Side-chain preferences of a minibinder against a Calditrichota phosphoesterase

A helical phenylalanine offered an aromatic surface at the binding site studied here, on a phosphoesterase from Calditrichota. Beside it ran another helix bearing a glutamine, glutamates and small alanines. An 88-residue minibinder was varied against this site, with each candidate made from the running best and compared with it. All structures and changes in binding described here were computed predictions, and none was observed in an experiment.

Target sequence: MKVGLISDTHGYLAPEVFSIFEGVELILHAGDIGNEQVIAELSAIAPVKAVYGNSDRFPLVSRYKRMNFFRLQKFYVCLTHIVSSPKTFAFQLFKMDKNVDVVIFGHTHRAEQARFKDILFVNPGSASQPRYGKAKSVAIMVVSNENIKVDFKYF

Starting binder sequence: NSESSTPAGQAAAKEAFRRLMEAIETGEPSFEDSKRNVAILAENNNKLSYEFARKLREARPRLSPEAVRIFYDAFIQVGEEEYRRRLQ

Here is the predicted structure of the unmutated complex.
């Protein structure tokens, strides 16, 4: 299962995303969407699951949740915007009795992945507003019965 | 996405694309027609779905806010229904 990971679009979807996400079966947007146009355009590629971020406003904050949990094959996914640290967030998930395998997040505009215990944390970076001197980014997540693989795409 | 490659499905997608482009030209889309045609693209030809989204972006300055919202709501709602049907 091929999944597109995108975040921090801030109301702009770069044309490169349409070709990078060719053949994905699901898109996860980790927040700071900006407007409904971004969701509409992504929906032309594949089904979209999204959360709102700290800069999102009405109607996005009434249409989407702050945090979303769902299963992709055998893996339990948390989609959220802000993760202060993998360690702190993992303990919060444990207190919620959430047995999460992967956390997809955004906010920092920094493409990165990290593992804390058995939880994979992935930030696809910003598709529109990278940190100074950095490229725009998204990620492709390949979910198989055995594992999850993440590939960052810069443009 | 080979499940969408039938000759009948491709013909339906080409007709749906034509009708969506006509709705852009009139500037008076209906939600029901737009949703139906977007769903046909999503099921049968993702490349035409991408192409319509790009044409809509180009046409947006010439469209009323209401017409734009109708097209956006059609895309968003089709995507949400497809998720529930395929991925839940």
């Amino acid at each position: 299962m091929k999944v597109g990971l995108i975040s921090d679009t801030h109301g702009y979807l770069a044309p490169e995303v349409f070709s990078i996400f060719e053949g994905v079966e699901l898109i996860l947007h980790a927040g700071d969407i900006g407007n409904e146009q971004v969701i509409a355009e992504l929906s032309a590629i594949a089904p979209v699951k999204a959360v709102y971020g700290n800069s999102d406003r009405f109607p996005l904050v009434s249409r989407y949740k702050r945090m979303n949990f769902f299963r992709l094959q055998k893996f339990y996914v948390c989609l959220t915007h802000i993760v202060s640290s993998p360690k702190t967030f993992a303990f919060q998930l444990f207190k919620m009795d959430k047995n999460v395998d992967v956390v997809i997040f955004g906010h920092t505009h920094r493409a990165e992945q990290a593992r804390f215990k058995d939880i994979l944390f992935v930030n696809p970076g910003s598709a529109s507003q990278p940190r100074y001197g950095k490229a725009k980014s998204v990620a492709i997540m390949v979910v198989s019965n055995e594992n999850i693989k993440v590939d960052f795409k810069y443009f | 996405n080979s499940e969408s490659s039938t000759p009948a499905g491709q013909a339906a997608a080409k007709e749906a694309f034509r009708r969506l482009m006509e709705a852009i030209e009139t500037g008076e889309p209906s939600f029901e027609d737009s949703k139906r045609n977007v769903a046909i693209l999503a099921e049968n030809n993702n490349k035409l779905s991408y192409e319509f989204a790009r044409k809509l972006r180009e046409a947006r300055p010439r469209l009323s806010p209401e017409a734009v919202r109708i097209f956006y709501d059609a895309f968003i709602q089709v995507g949400e229904e497809e998720y529930r049907r395929r991925l839940q």

The starting binder met the target through its third and fourth helices. The first candidate, F75A/E82L, altered helix 4, where F75 lay against target A40 and A44 and E82 rested on target P47. The pair was predicted to be very harmful. A75 reached only A40, and L82 hardly met P47, although binder E80 gained a salt bridge to target R63. Removing the ring probably left the small alanines poorly covered, but the effects of the two edits could not be separated.

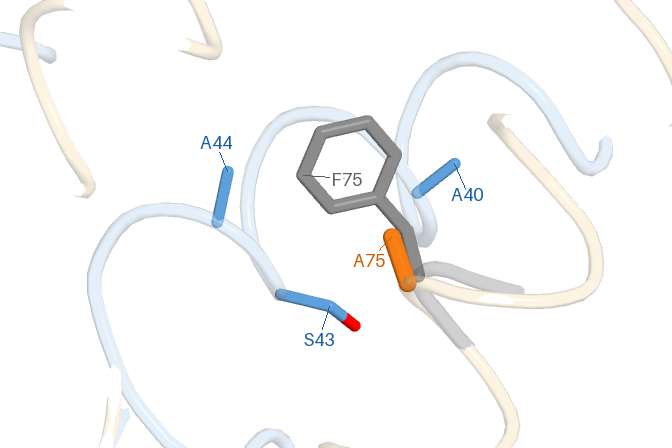
F75A beside target A40, S43 and A44, with the old side chain in gray, the new one in orange and target residues in blue. Dashes in these pictures mark polar contacts in a single prediction; the text goes by what most predictions agree on, which may be fewer bonds.

Y50K replaced the helix 3 tyrosine that leaned on target F18. This edit alone was predicted to be strongly harmful. The lysine settled against target I45 and no longer touched F18, which suggested that leaving the phenylalanine uncovered was costly.

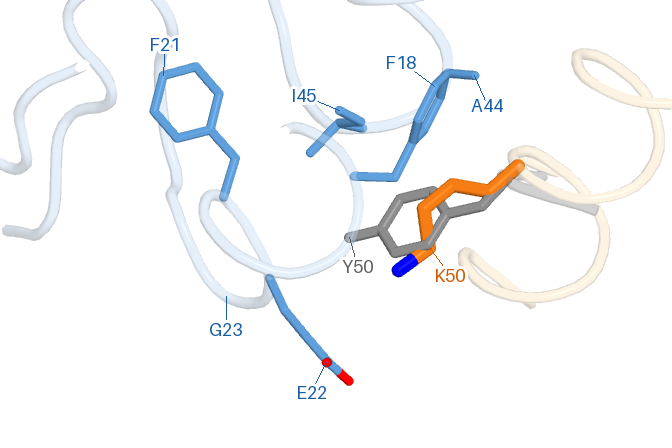
Y50K among target F18, E22, A44 and I45.

E82Q removed the charge from the helix 4 glutamate next to target P47. It was predicted to be harmless, with no clear gain, and the starting design remained the running best. Q82 only grazed the proline, and binder L87 lost touch with target M1, so neither that charge nor those contacts appeared to contribute much.

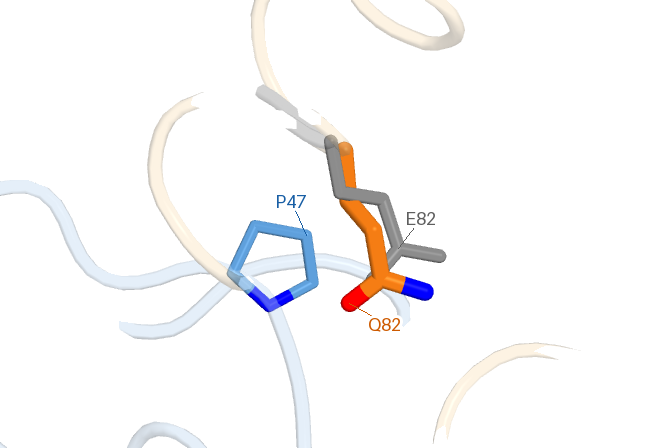
E82Q next to target P47.

In K47E/I76L, the helix 3 lysine had formed a salt bridge with target E22, and the helix 4 isoleucine had sat on target I39 and A40. The combination was predicted to be harmful. E47 lay against target F18 without the bridge, while L76 touched I39 and R63. Binder A53 gained contacts with target Q37 and E41, but binder S49, R57 and R60 lost their hydrogen bonds. Either the charge reversal or the altered branching may have shifted the seating of helix 3.

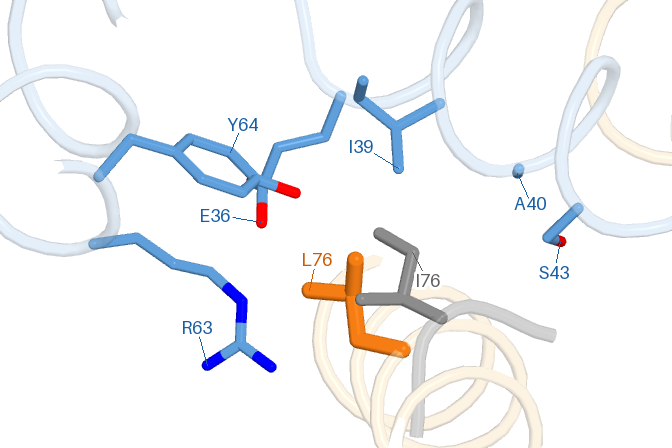
I76L with target I39, A40, R63 and their neighbours.

S49F/E82V changed a helix 3 serine that hydrogen-bonded to the backbone of target A44, along with the glutamate on target P47. The prediction was that these edits were severely harmful, and the binder could not be placed reliably on the target. A phenyl ring may not have fitted where serine approached the backbone so closely, though a contribution from the valine could not be excluded.

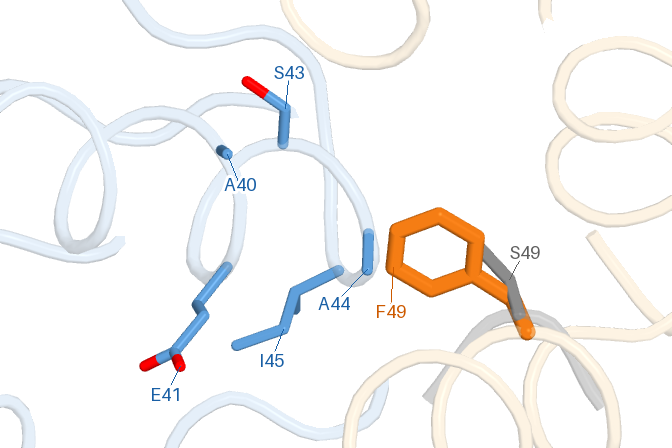
S49F, laid onto the earlier design's pose, near target A40, E41, A44 and I45.

R57K/Y83R involved both contacting helices. Binder R57 had bonded to the backbone of target L13 and paired with target E41, while binder Y83 had lain across target L26, P47 and K49. Together the edits were predicted to be very harmful. K57 merely touched target Q37, and R83 brought a positive charge near K49. Lysine probably could not span the partners of arginine's broad guanidinium group, and repulsion at position 83 may have added to the cost.

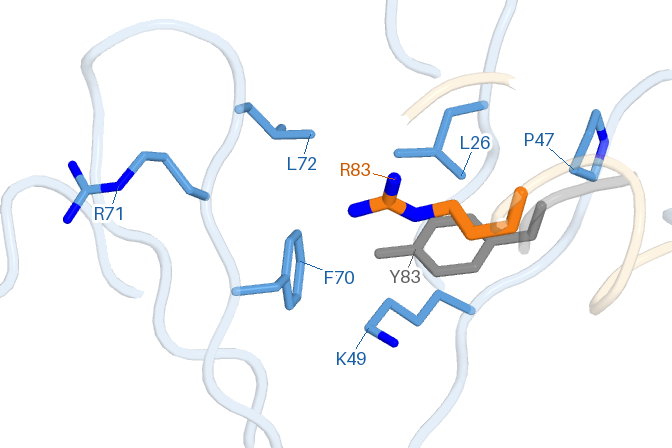
Y83R facing target L26, P47 and K49.

R60Q exchanged the helix 3 arginine that hydrogen-bonded to target Q37. The substitution was predicted to be highly harmful, even though glutamine kept that bond. Elsewhere, binder S49 and R57 lost their bonds to the target backbone and binder F75 left target A44, despite some new packing along helix 3. The length or positive charge of residue 60 therefore seemed to matter for the wider fit.

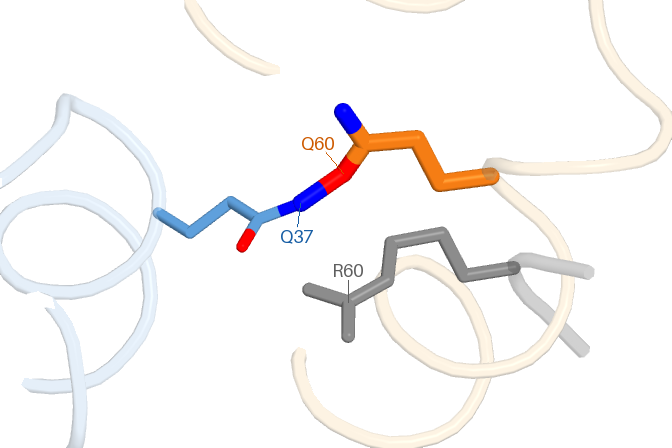
R60Q opposite target Q37.

S49N/L87M altered the serine bonded to the backbone of target A44 and the helix 4 leucine that covered target M1 and L26. A harmful effect was predicted. N49 touched A44 without the hydrogen bond, and M87 retained only M1. Either loss could have been responsible, since the amide is larger than a hydroxyl and methionine lacks leucine's branched shape.

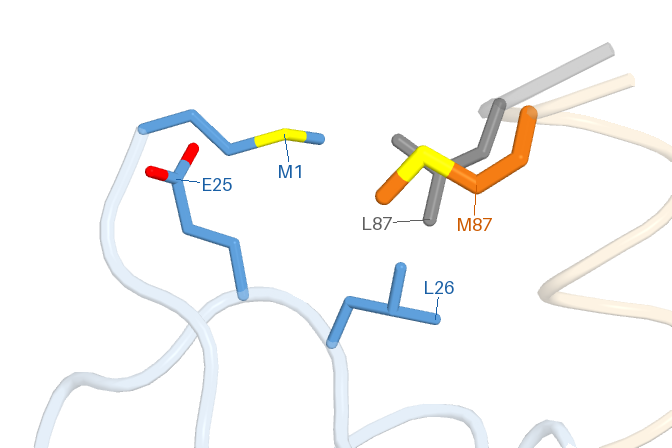
L87M near target M1, E25 and L26.

Y50K/R60K placed lysines where the tyrosine had met target F18 and the arginine had bonded to target Q37. This pair was predicted to be helpful and became the running best. K50 now lay along both F18 and I45 of the target, K60 kept the bond to Q37, and binder N46 gained hydrogen bonds to the backbone of target A44 and I45. Because Y50K alone had fared so badly, R60K made the difference in this background, perhaps by letting helix 3 settle so that the aliphatic stem of K50 reached F18. Whether R60K would have helped with the tyrosine still present was not tested.

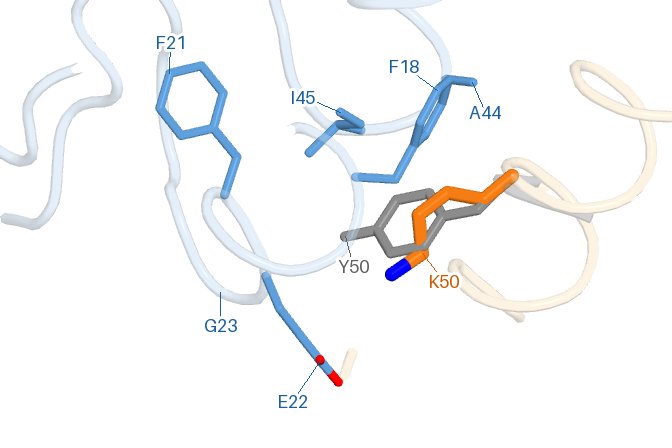
Y50K with target F18, E22, A44 and I45 around it.

S49M/Y72F, built on the design with both new lysines, removed two hydroxyls. S49 had bonded to the backbone of target A44, and Y72 in helix 4 had bonded to target Q37 while resting on Q37 and A40. The edits were predicted to be very harmful, and no dependable bound arrangement emerged. Neither new side chain could donate a hydrogen bond, which offered a plausible but unconfirmed explanation.

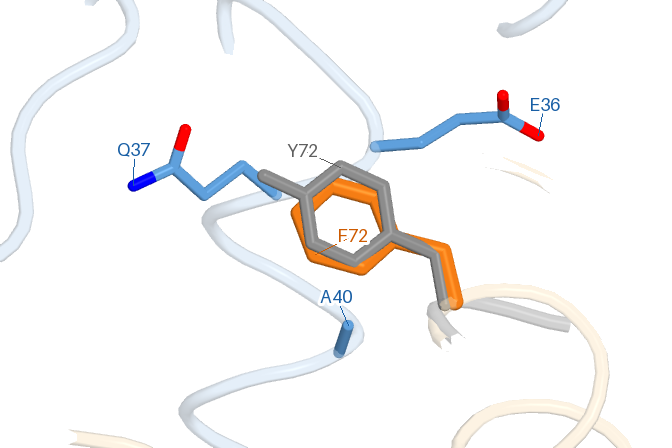
Y72F, superimposed on the earlier design's pose, beside target E36, Q37 and A40.

K60N shortened the lysine that bonded to target Q37. On its own it was predicted to be severely harmful, leaving the binder's position uncertain. Asparagine can form hydrogen bonds, but like the earlier glutamine it may have lacked the reach or charge suited to this spot.

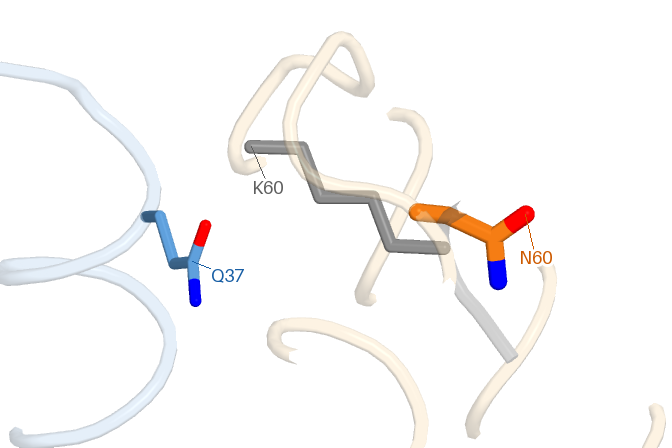
K60N, placed on the earlier design's pose, with target Q37.

R57Y put an aromatic ring in place of the arginine that linked the target's L13 backbone and E41. This too was predicted to be strongly harmful. The modelled complex was too uncertain for contacts to be assigned, but a neutral tyrosine could not supply the salt bridge and probably fitted this polar patch poorly.

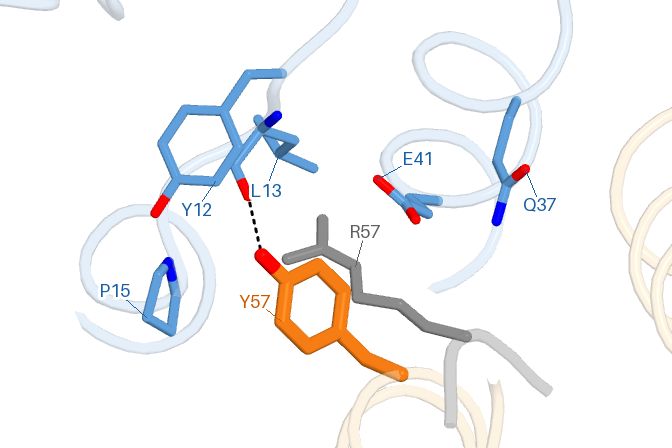
R57Y among target Y12, L13, P15, Q37 and E41.

E82K/Y83R changed neighbours in helix 4, the glutamate on target P47 and the tyrosine then covering target L26 and K49. Their joint effect was predicted to be very harmful. K82 still touched P47. R83 met P47 and K49 and bonded to the backbone of target V48, but it left L26 and set its charge beside K49. Binder R86 also gained a salt bridge to target E25. As in the earlier candidate containing Y83R, repulsion and lost hydrophobic cover were likely costs, though that edit was never isolated.

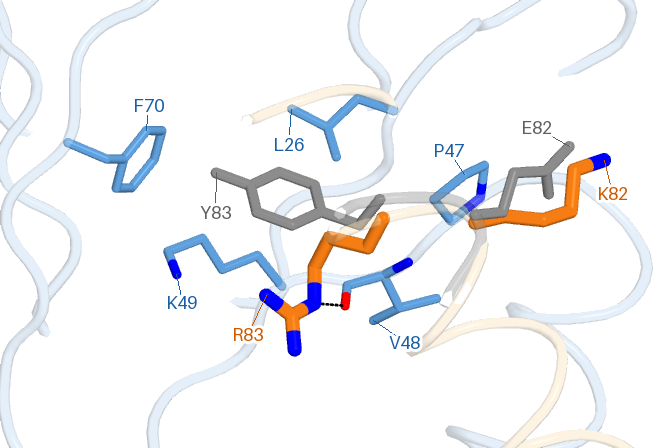
Y83R and E82K alongside target L26, P47, V48 and K49.

K50R/R57Q replaced the lysine on target F18 and I45 and the arginine that engaged target L13 and E41. The candidate was predicted to be highly harmful, a result its contacts did not readily explain. R50 kept the packing, bonded to the F18 backbone and paired with target E22, while Q57 hydrogen-bonded to both of the old partners. Losing the charge pair with E41, together with the bonds from binder N46 to the target backbone, may have outweighed the gains.

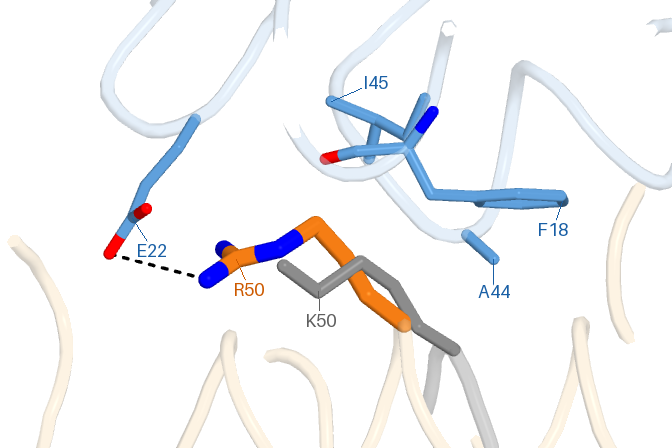
K50R beside target F18, E22, A44 and I45.

Y72L/E82Q edited the tyrosine that met target Q37 and A40 and the glutamate at target P47. In the prediction it was very harmful, and no trustworthy placement of the binder was found. Since E82Q had been harmless in the starting design, suspicion fell on Y72L, which removed both the ring and the hydroxyl that had bonded to Q37.

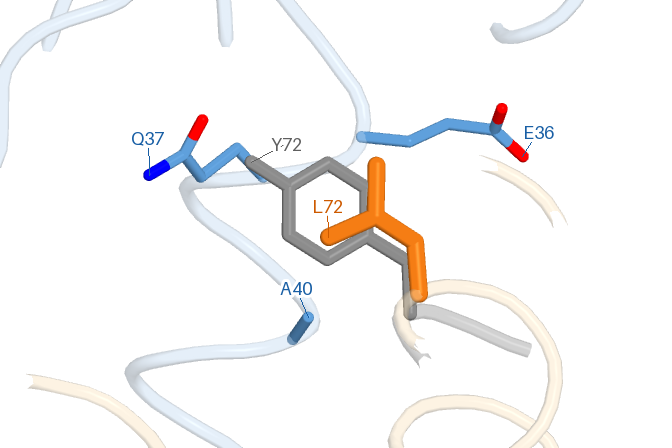
Y72L near target E36, Q37 and A40.

K60S substituted a small hydroxyl side chain for the lysine bonded to target Q37. The edit was predicted to be strongly harmful. Serine made no lasting contact with the target, binder N46 lost its backbone partners, and binder K50 came away from target F18. Again, a shorter, neutral residue here seemed to unsettle distant parts of the interface.

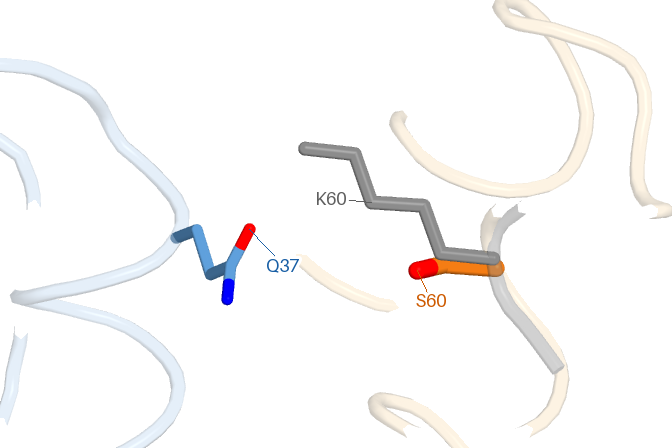
K60S across from target Q37.

R54M changed a helix 3 arginine that had made no consistent contact with the target. Methionine was predicted to be helpful, and it joined K50 and K60 in the running best. It lay against target F18 and E41, so its flexible nonpolar chain probably extended the cover over the phenylalanine.

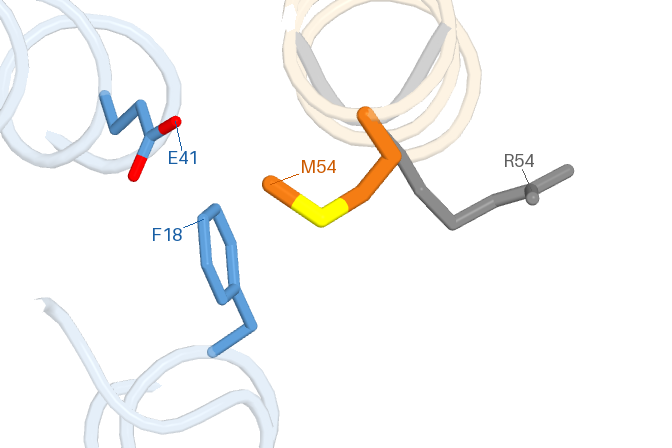
R54M with target F18 and E41.

A42R/D73E altered a helix 2 alanine with no regular target partner and a helix 4 aspartate that paired with target R63 close to the like-charged target E36. The two edits were predicted to be helpful and were kept. R42 reached target A44 and bonded to the backbone of target I45, while binder N46 gave up its bonds there. E73 had the same charged neighbours as the aspartate, and binder E82 regained contact with target P47. The added reach from helix 2 was a plausible reason, although neither edit was tested alone.

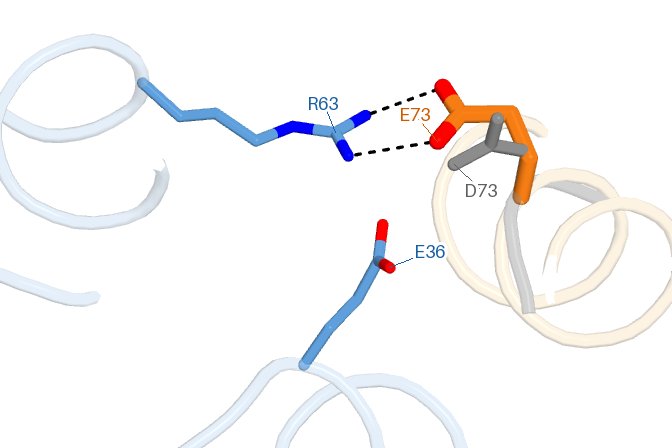
D73E with target E36 and R63.

This candidate was the best overall, carrying A42R/Y50K/R54M/R60K/D73E. It was predicted to bind far better than the start, and its interface was modelled with confidence.

Final binder sequence: NSESSTPAGQAAAKEAFRRLMEAIETGEPSFEDSKRNVAILRENNNKLSKEFAMKLREAKPRLSPEAVRIFYEAFIQVGEEEYRRRLQ

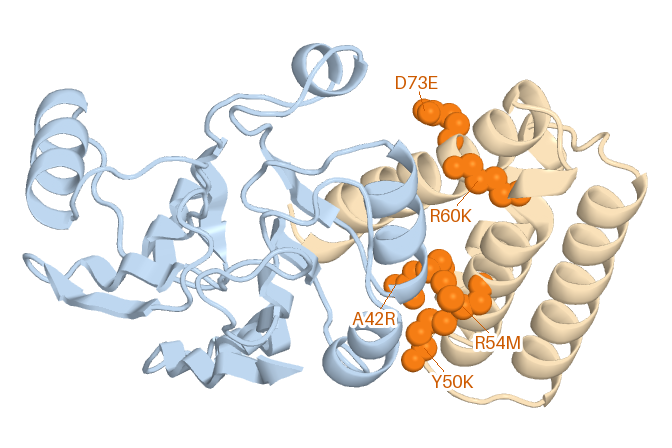
The whole final complex, with the target in pale blue, the binder in pale orange and side chains that differ from the start as orange spheres.

Taken together, the predictions favored a binder that covered the target's nonpolar patches and held their edges with well-placed polar groups. On helix 3, this meant a small hydroxyl at 49 for the backbone of target A44, long aliphatic stretches at 50 and 54 over target F18, arginine at 57 for target L13 and E41, and a long cation at 60 for target Q37. Lysine at 50 was favored only alongside lysine at 60. On helix 4, the preferred designs kept tyrosine at 72 against target Q37, F75 and I76 over target I39, A40 and A44, an acid at 73 for target R63, and Y83 and L87 around target L26, while arginine at 42 added contact from helix 2. These last preferences, like that for serine at 49, rested on paired edits and were less certain. Position 82 tolerated glutamine. The predictions argued against larger residues at 49, replacing the arginine at 57, shorter neutral residues at 60, removing the helix 4 aromatic rings, and placing a positive charge beside target K49.